Design review of a minibinder against the relaxosome protein MobC

The binder covered a mostly helical surface of MobC, a plasmid mobilization relaxosome protein from Eubacteriales. Leucines, methionines, isoleucines and a tryptophan lay among polar side chains there, and a loop bearing a phenylalanine joined the helical stretches. The 76-residue binder met this surface with two helices of its own. All structures were predicted, and every verdict on binding was computed from them, not measured.

Target sequence: MRKREKAVLFWMTPKEYEHLKKQASLSGMTISGLLRAAIRGQEIRPRPPENLAALLRQMSAMGNNINQIAKVANSSKFIRSEDIEEIQKMQDELWQDIKEL

Starting binder sequence: SFHMNPDLSDKEKVKILKKIAPILDKLEVLKNKAQALSAKVKADPGNQEAAFKHLDVMLARLKLFQQFYDQMDKLQ

The predicted pose of the binder on its target:
Amino acid sequence: MRKREKAVLFWMTPKEYEHLKKQASLSGMTISGLLRAAIRGQEIRPRPPENLAALLRQMSAMGNNINQIAKVANSSKFIRSEDIEEIQKMQDELWQDIKEL
Amino acid sequence: SFHMNPDLSDKEKVKILKKIAPILDKLEVLKNKAQALSAKVKADPGNQEAAFKHLDVMLARLKLFQQFYDQMDKLQ
């Protein structure tokens, strides 16, 4: 009843190998057995999506820009139309990125 | 690298999505308001009342974007 017909070959760092070996030892399992149990017992979680990290950077840049504009506006009691257009463009781009998530 | 953490349950995912939906609704309402105010400022750059209202709307939207991100981060 052996169903193991597929093999995977990959390279790991010495640090990764020592960690895996330690986990296998602590569990009383072979390395192969530990890897097999991990596949069967748990879903593989994807890395956080890169578009979400990019969204956070975009939000941070926009926040800094708007806060700087607000400081000048509160001091001068005037907002340039160019600043309104810039803020609007930045937020429209952010909104489009959110809709594409 | 792989993550070995337990997954969110379907019930927990639904709860997070239910929090996201009203945030997106508010973001769209404020998007429309901001577009109207932006058009007023473009048509009349001296309309500082519309310009300051636009800034207030954009600050409110920024808070909502941050709330959206926080919920999306929980969802993965």

Each candidate was made from the best design so far, called the parent, and compared with it. All mutations were in the binder.

L62Q, in the second helix, was predicted to improve binding. The leucine had rested against the target's G63. The glutamine kept that contact, reached the target's I66 and formed a hydrogen bond to the backbone of its M59. Glycine leaves the nearby backbone accessible, which may have suited a polar side chain, although contacts elsewhere shifted too. This candidate became the parent.

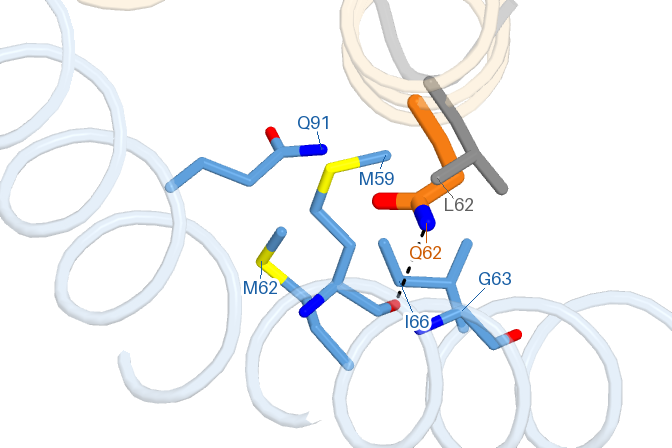
L62Q near target M59, G63 and I66, with the old side chain in gray, the new one in orange and target residues in blue. Throughout, dashed lines are the polar contacts of just the one model drawn; the discussion ignores those that don't recur across predictions.

F52Y and F65G, made together in the second helix, were predicted to destabilize the complex severely. The tyrosine stayed against the target's A73 and I79 but lost K77 and F78. The binder's F65 had been nested among the target's M59, M62, Q91, L94, W95 and I98, whereas glycine only grazed M59. Emptying that site with a residue that also favors helices poorly was a plausible cause, but the two effects were not separated.

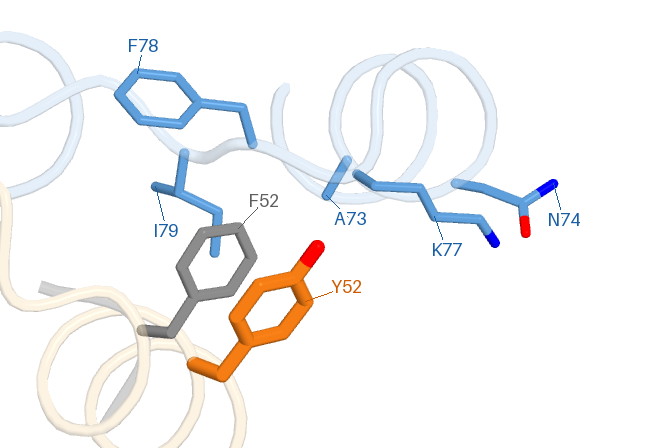
F52Y beside target A73, K77, F78 and I79.

F52G on its own left the binder less likely to bind, by the model. The phenylalanine had covered the target's A73 and its loop residues K77, F78 and I79, and glycine retained only a faint contact with I79. The loop appeared to need a sizeable side chain against it, and F52 was kept.

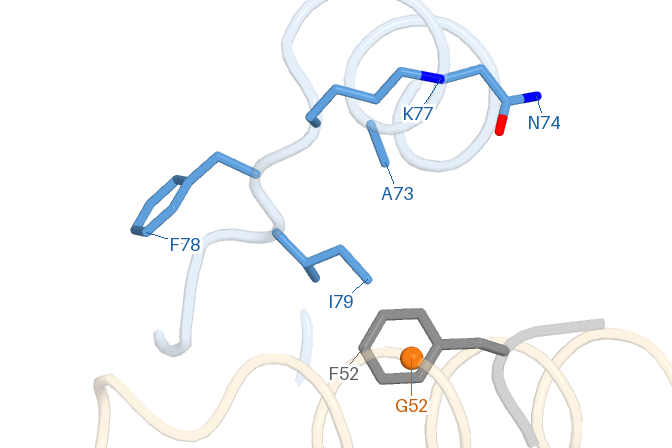
F52G with target A73, N74 and the loop residues K77, F78 and I79.

Combining D10E in the first helix with M58A in the second was predicted to be advantageous. Position 10 had no lasting contact with the target in either form. At position 58, alanine gave up the methionine's packing against the target's I84, I87 and Q91 but preserved the backbone hydrogen bond to Q91. Meanwhile the binder's V41 and A51 gained contact with the target's I84, and H54 with its I87. The smaller residue may have let its neighbors settle closer, though neither mutation was tested alone. Both were carried forward.

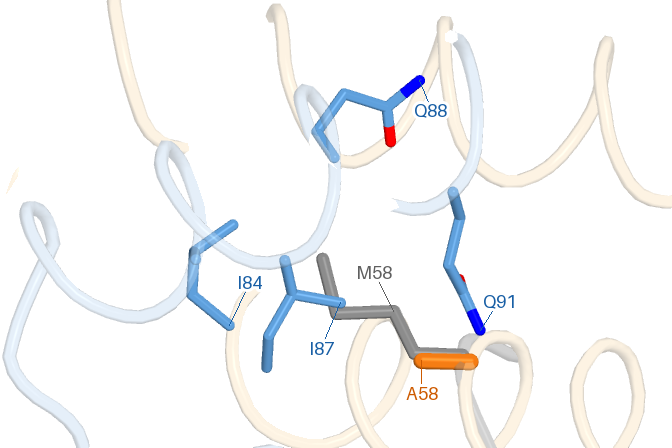
M58A facing target I84, I87, Q88 and Q91.

F68I, late in the second helix, was predicted to be tolerated, with no clear gain. Isoleucine kept the contact with the target's I98 and exchanged L101 for M59, while the binder's M72 took up the target's L55 and L101. The binder's Q62 lost its hydrogen bond. Gains and losses seemed to cancel, and the parent retained F68.

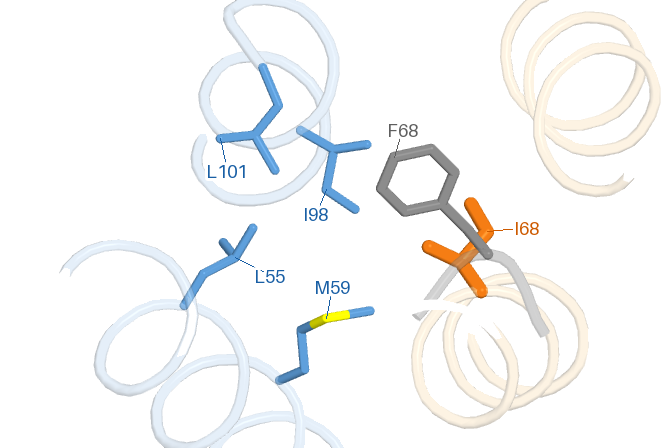
F68I among target L55, M59, I98 and L101.

Y69F, at the next position along, was predicted to stabilize the complex. The tyrosine had touched the target's L52, L56 and M59. Phenylalanine held all of these and added L55, L94 and I98. A hydroxyl is costly to bury without a partner, so removing it probably let the ring sit more fully in this hydrophobic patch. The binder's E28 also gained a hydrogen bond to the target's W95, and the mutation passed into the parent.

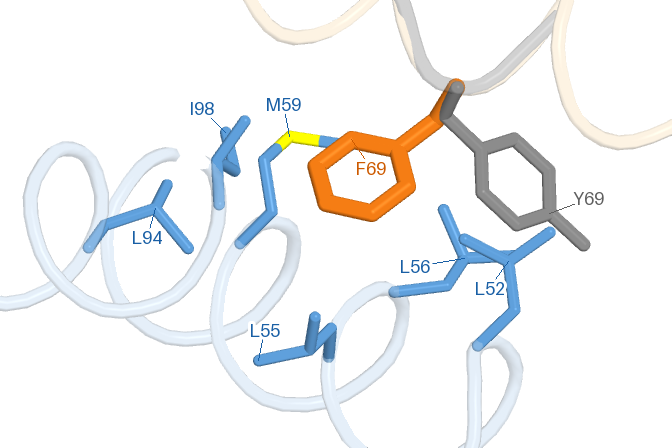
Y69F among target L52, L55, L56, M59, L94 and I98.

With K42E in the first helix, the binder was about as likely to bind as before, by the model. The lysine had only brushed the target's E85, and glutamate made no consistent contact. Reversing the charge probably mattered little because there was no close ion pair to break. The parent was unchanged.

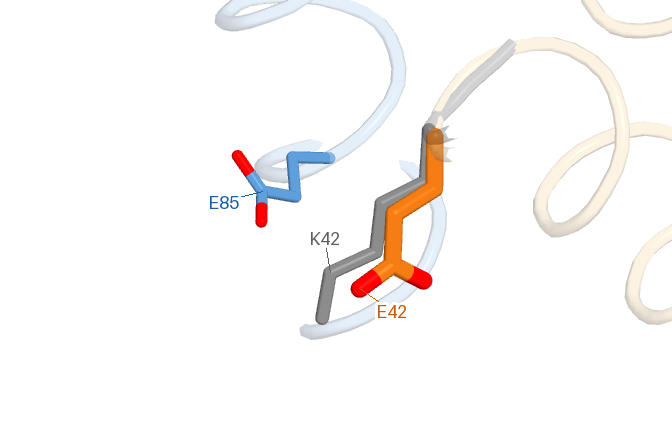
K42E and target E85.

R61Y, in the second helix, was predicted to be highly damaging. The arginine had lain against the target's Q91 and formed a salt bridge with its D92. Tyrosine kept Q91 and reached the target's M62, but could not supply the charge. The binder's L24 and E28 also lost their contacts with the target's W95. The missing salt bridge and the looser hold on the tryptophan likely outweighed the new packing, and R61 stayed.

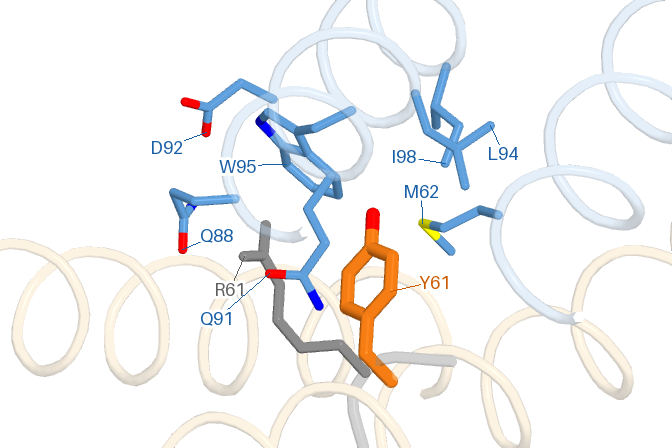
R61Y near target M62, Q91, D92 and W95.

A34S, in the first helix, was predicted to leave binding essentially unchanged. Alanine had scarcely reached the target's Q88, whereas serine formed a hydrogen bond to it. The binder's H54 stopped packing against that same glutamine, so one interaction may simply have replaced another. The serine was not adopted.

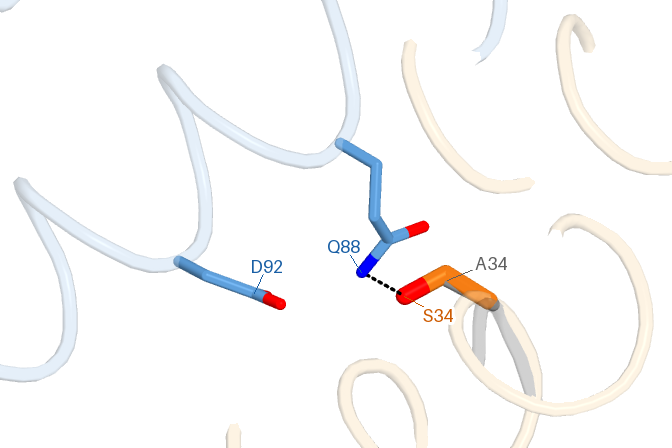
A34S beside target Q88 and D92.

Q62L, which restored the starting residue in the second helix, was predicted to be tolerated. Leucine still lay against the target's G63, without the hydrogen bond to the backbone of M59. The earlier advantage of glutamine was therefore not evident in this parent. Its value may have depended on the surrounding residues, though the contacts did not show how. Q62 remained in place.

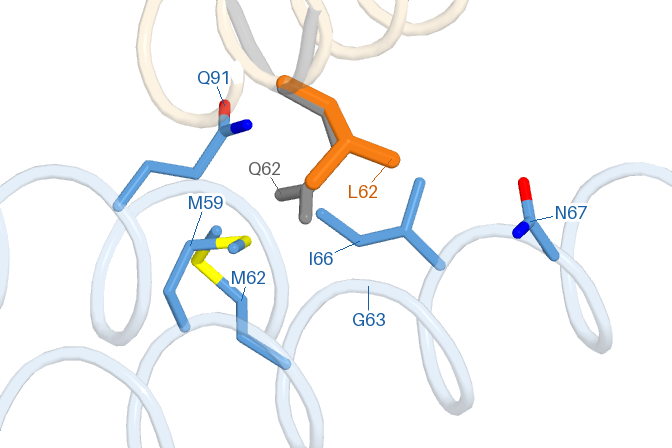
Q62L near target M59, G63, I66 and N67.

H54F, in the second helix, was predicted neither to stabilize nor to destabilize the complex. Both rings lay against the target's I84, I87 and Q88, but only histidine formed a hydrogen bond to Q88. The binder's S38 made such a bond in its place, perhaps compensating, while its V41 and A51 lost some packing. The parent kept the histidine.

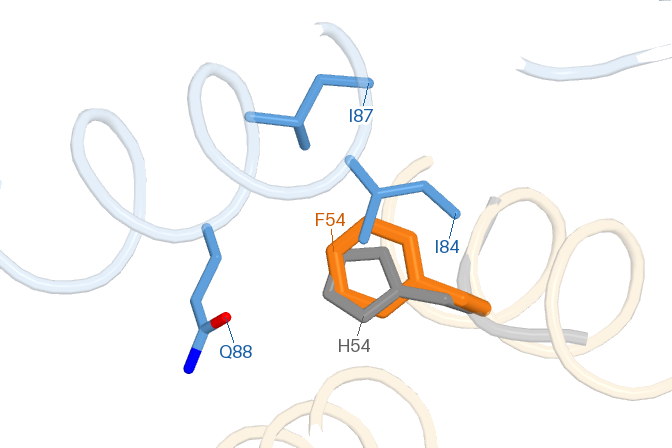
H54F against target I84, I87 and Q88.

F65P, further along that helix, was predicted to impair binding. The phenylalanine had contacted the target's M62, Q91, L94, W95 and I98, while proline reached only M59 and I98. The binder's E28 and K31 also came away from the target's W95. Proline is small and lacks the backbone hydrogen that a helix uses for bonding, so both lost packing and local strain could have contributed. The candidate was set aside.

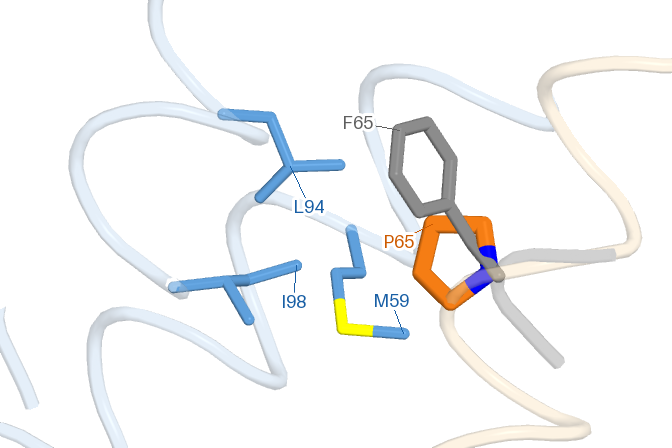
F65P with target M59, L94 and I98, the old binder laid onto the new pose.

The candidate carrying A34Y in the first helix and F69M in the second was far less likely to bind, by the model. The tyrosine leaned on the target's Q91, where alanine had only skimmed Q88. Methionine kept the target's L56 and M59 and added L101, but lost L52, L55, L94 and I98. The binder's L24 and E28 also lost hold of the target's W95. A flexible chain may have filled the hydrophobic patch poorly, or the bulky tyrosine may have displaced the first helix. The blame could not be divided, and neither mutation was kept.

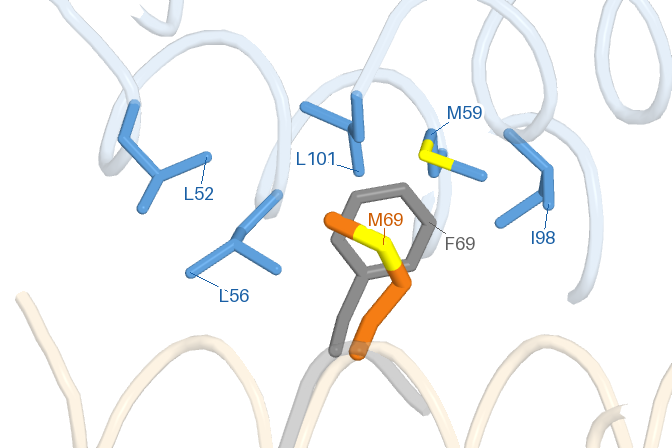
F69M with target L52, L56, M59, I98 and L101, the old binder superimposed on the new pose.

P45Y, in the loop between the binder's helices, was predicted to have no appreciable effect on binding. Proline and tyrosine alike made only glancing contact with the target's S81, so the larger ring apparently found nothing to rest on. The proline stayed.

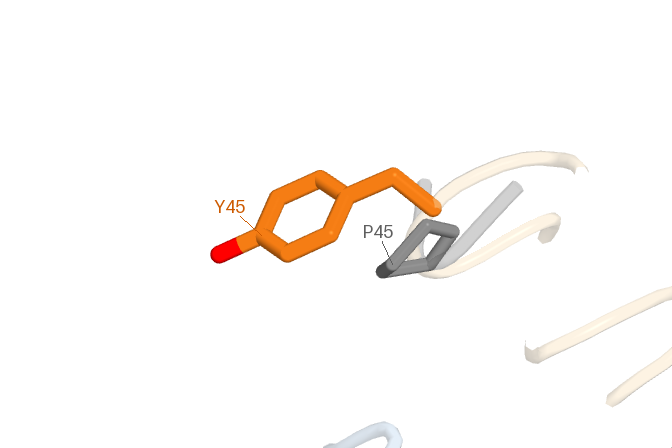
P45Y with the old binder laid onto the new pose and no target residue close enough to be drawn.

Q35Y, in the first helix, was predicted to be neutral. Glutamine had been at the fringe of the target's Q88 and D92, and tyrosine remained at the fringe of Q88 alone. The added aromatic surface produced no substantial packing, and the mutation was not carried forward.

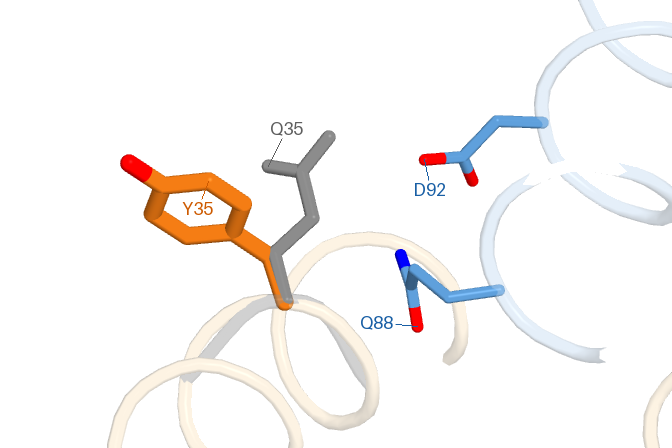
Q35Y near target Q88 and D92.

K31H, a turn earlier in that helix, was predicted to leave the complex about as stable as the parent's. Both side chains lay against the target's W95. Histidine removed a positive charge from beside the target's K99 and formed a hydrogen bond to its D92. Both changes looked favorable, so the contacts did not explain the lack of benefit. K31 was retained.

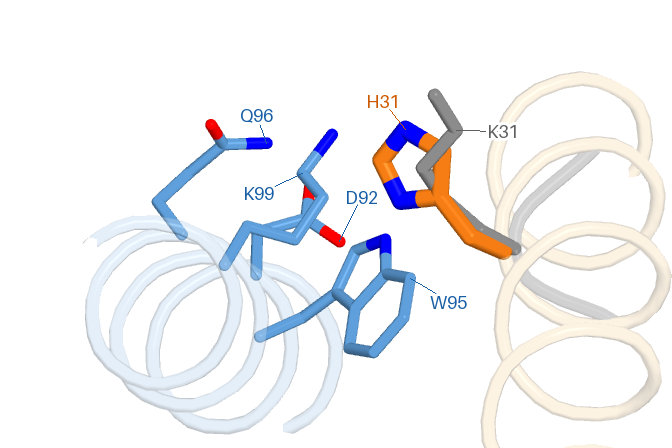
K31H among target D92, W95, Q96 and K99.

The best design overall carried D10E, M58A, L62Q and Y69F. By the model it was far more likely to bind than the starting design, and its interface was predicted with confidence.

Final binder sequence: SFHMNPDLSEKEKVKILKKIAPILDKLEVLKNKAQALSAKVKADPGNQEAAFKHLDVALARQKLFQQFFDQMDKLQ

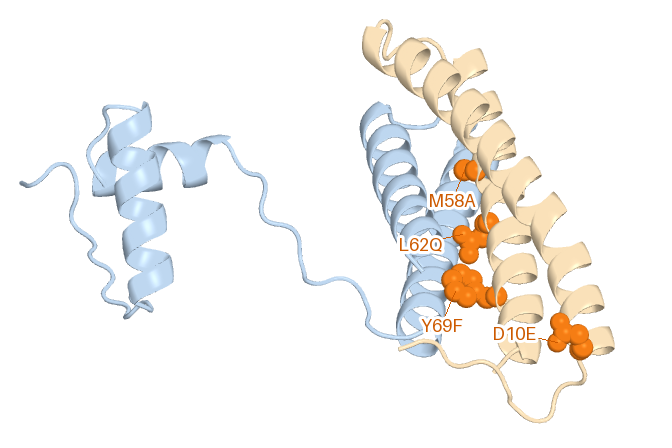
The whole final complex, with the target in pale blue, the binder in pale orange and the side chains that differ from the start as orange spheres.

The predictions favored a binder whose second helix carried large hydrophobic rings at the main packing sites: F52 against the target's loop from K77 to I79, F65 beside its M62, L94, W95 and I98, and F69, without a hydroxyl, in the patch around its L52, L55 and L56. Between these they favored arginine at binder position 61, paired with the target's D92. Alanine suited position 58, at least alongside D10E, while glutamine at 62 helped in one background and matched leucine in another. On the first helix, L24, L27, E28 and K31 covered the target's W95, and several damaging candidates lost part of that cover.

Binder positions 54 and 68 accepted the alternative hydrophobic residues tried, position 31 accepted histidine, and A34S, Q35Y, K42E and P45Y at the rim made little predicted difference. The predictions argued against glycine at 52, proline at 65 and tyrosine in place of R61, and against the pairs F52Y with F65G and A34Y with F69M.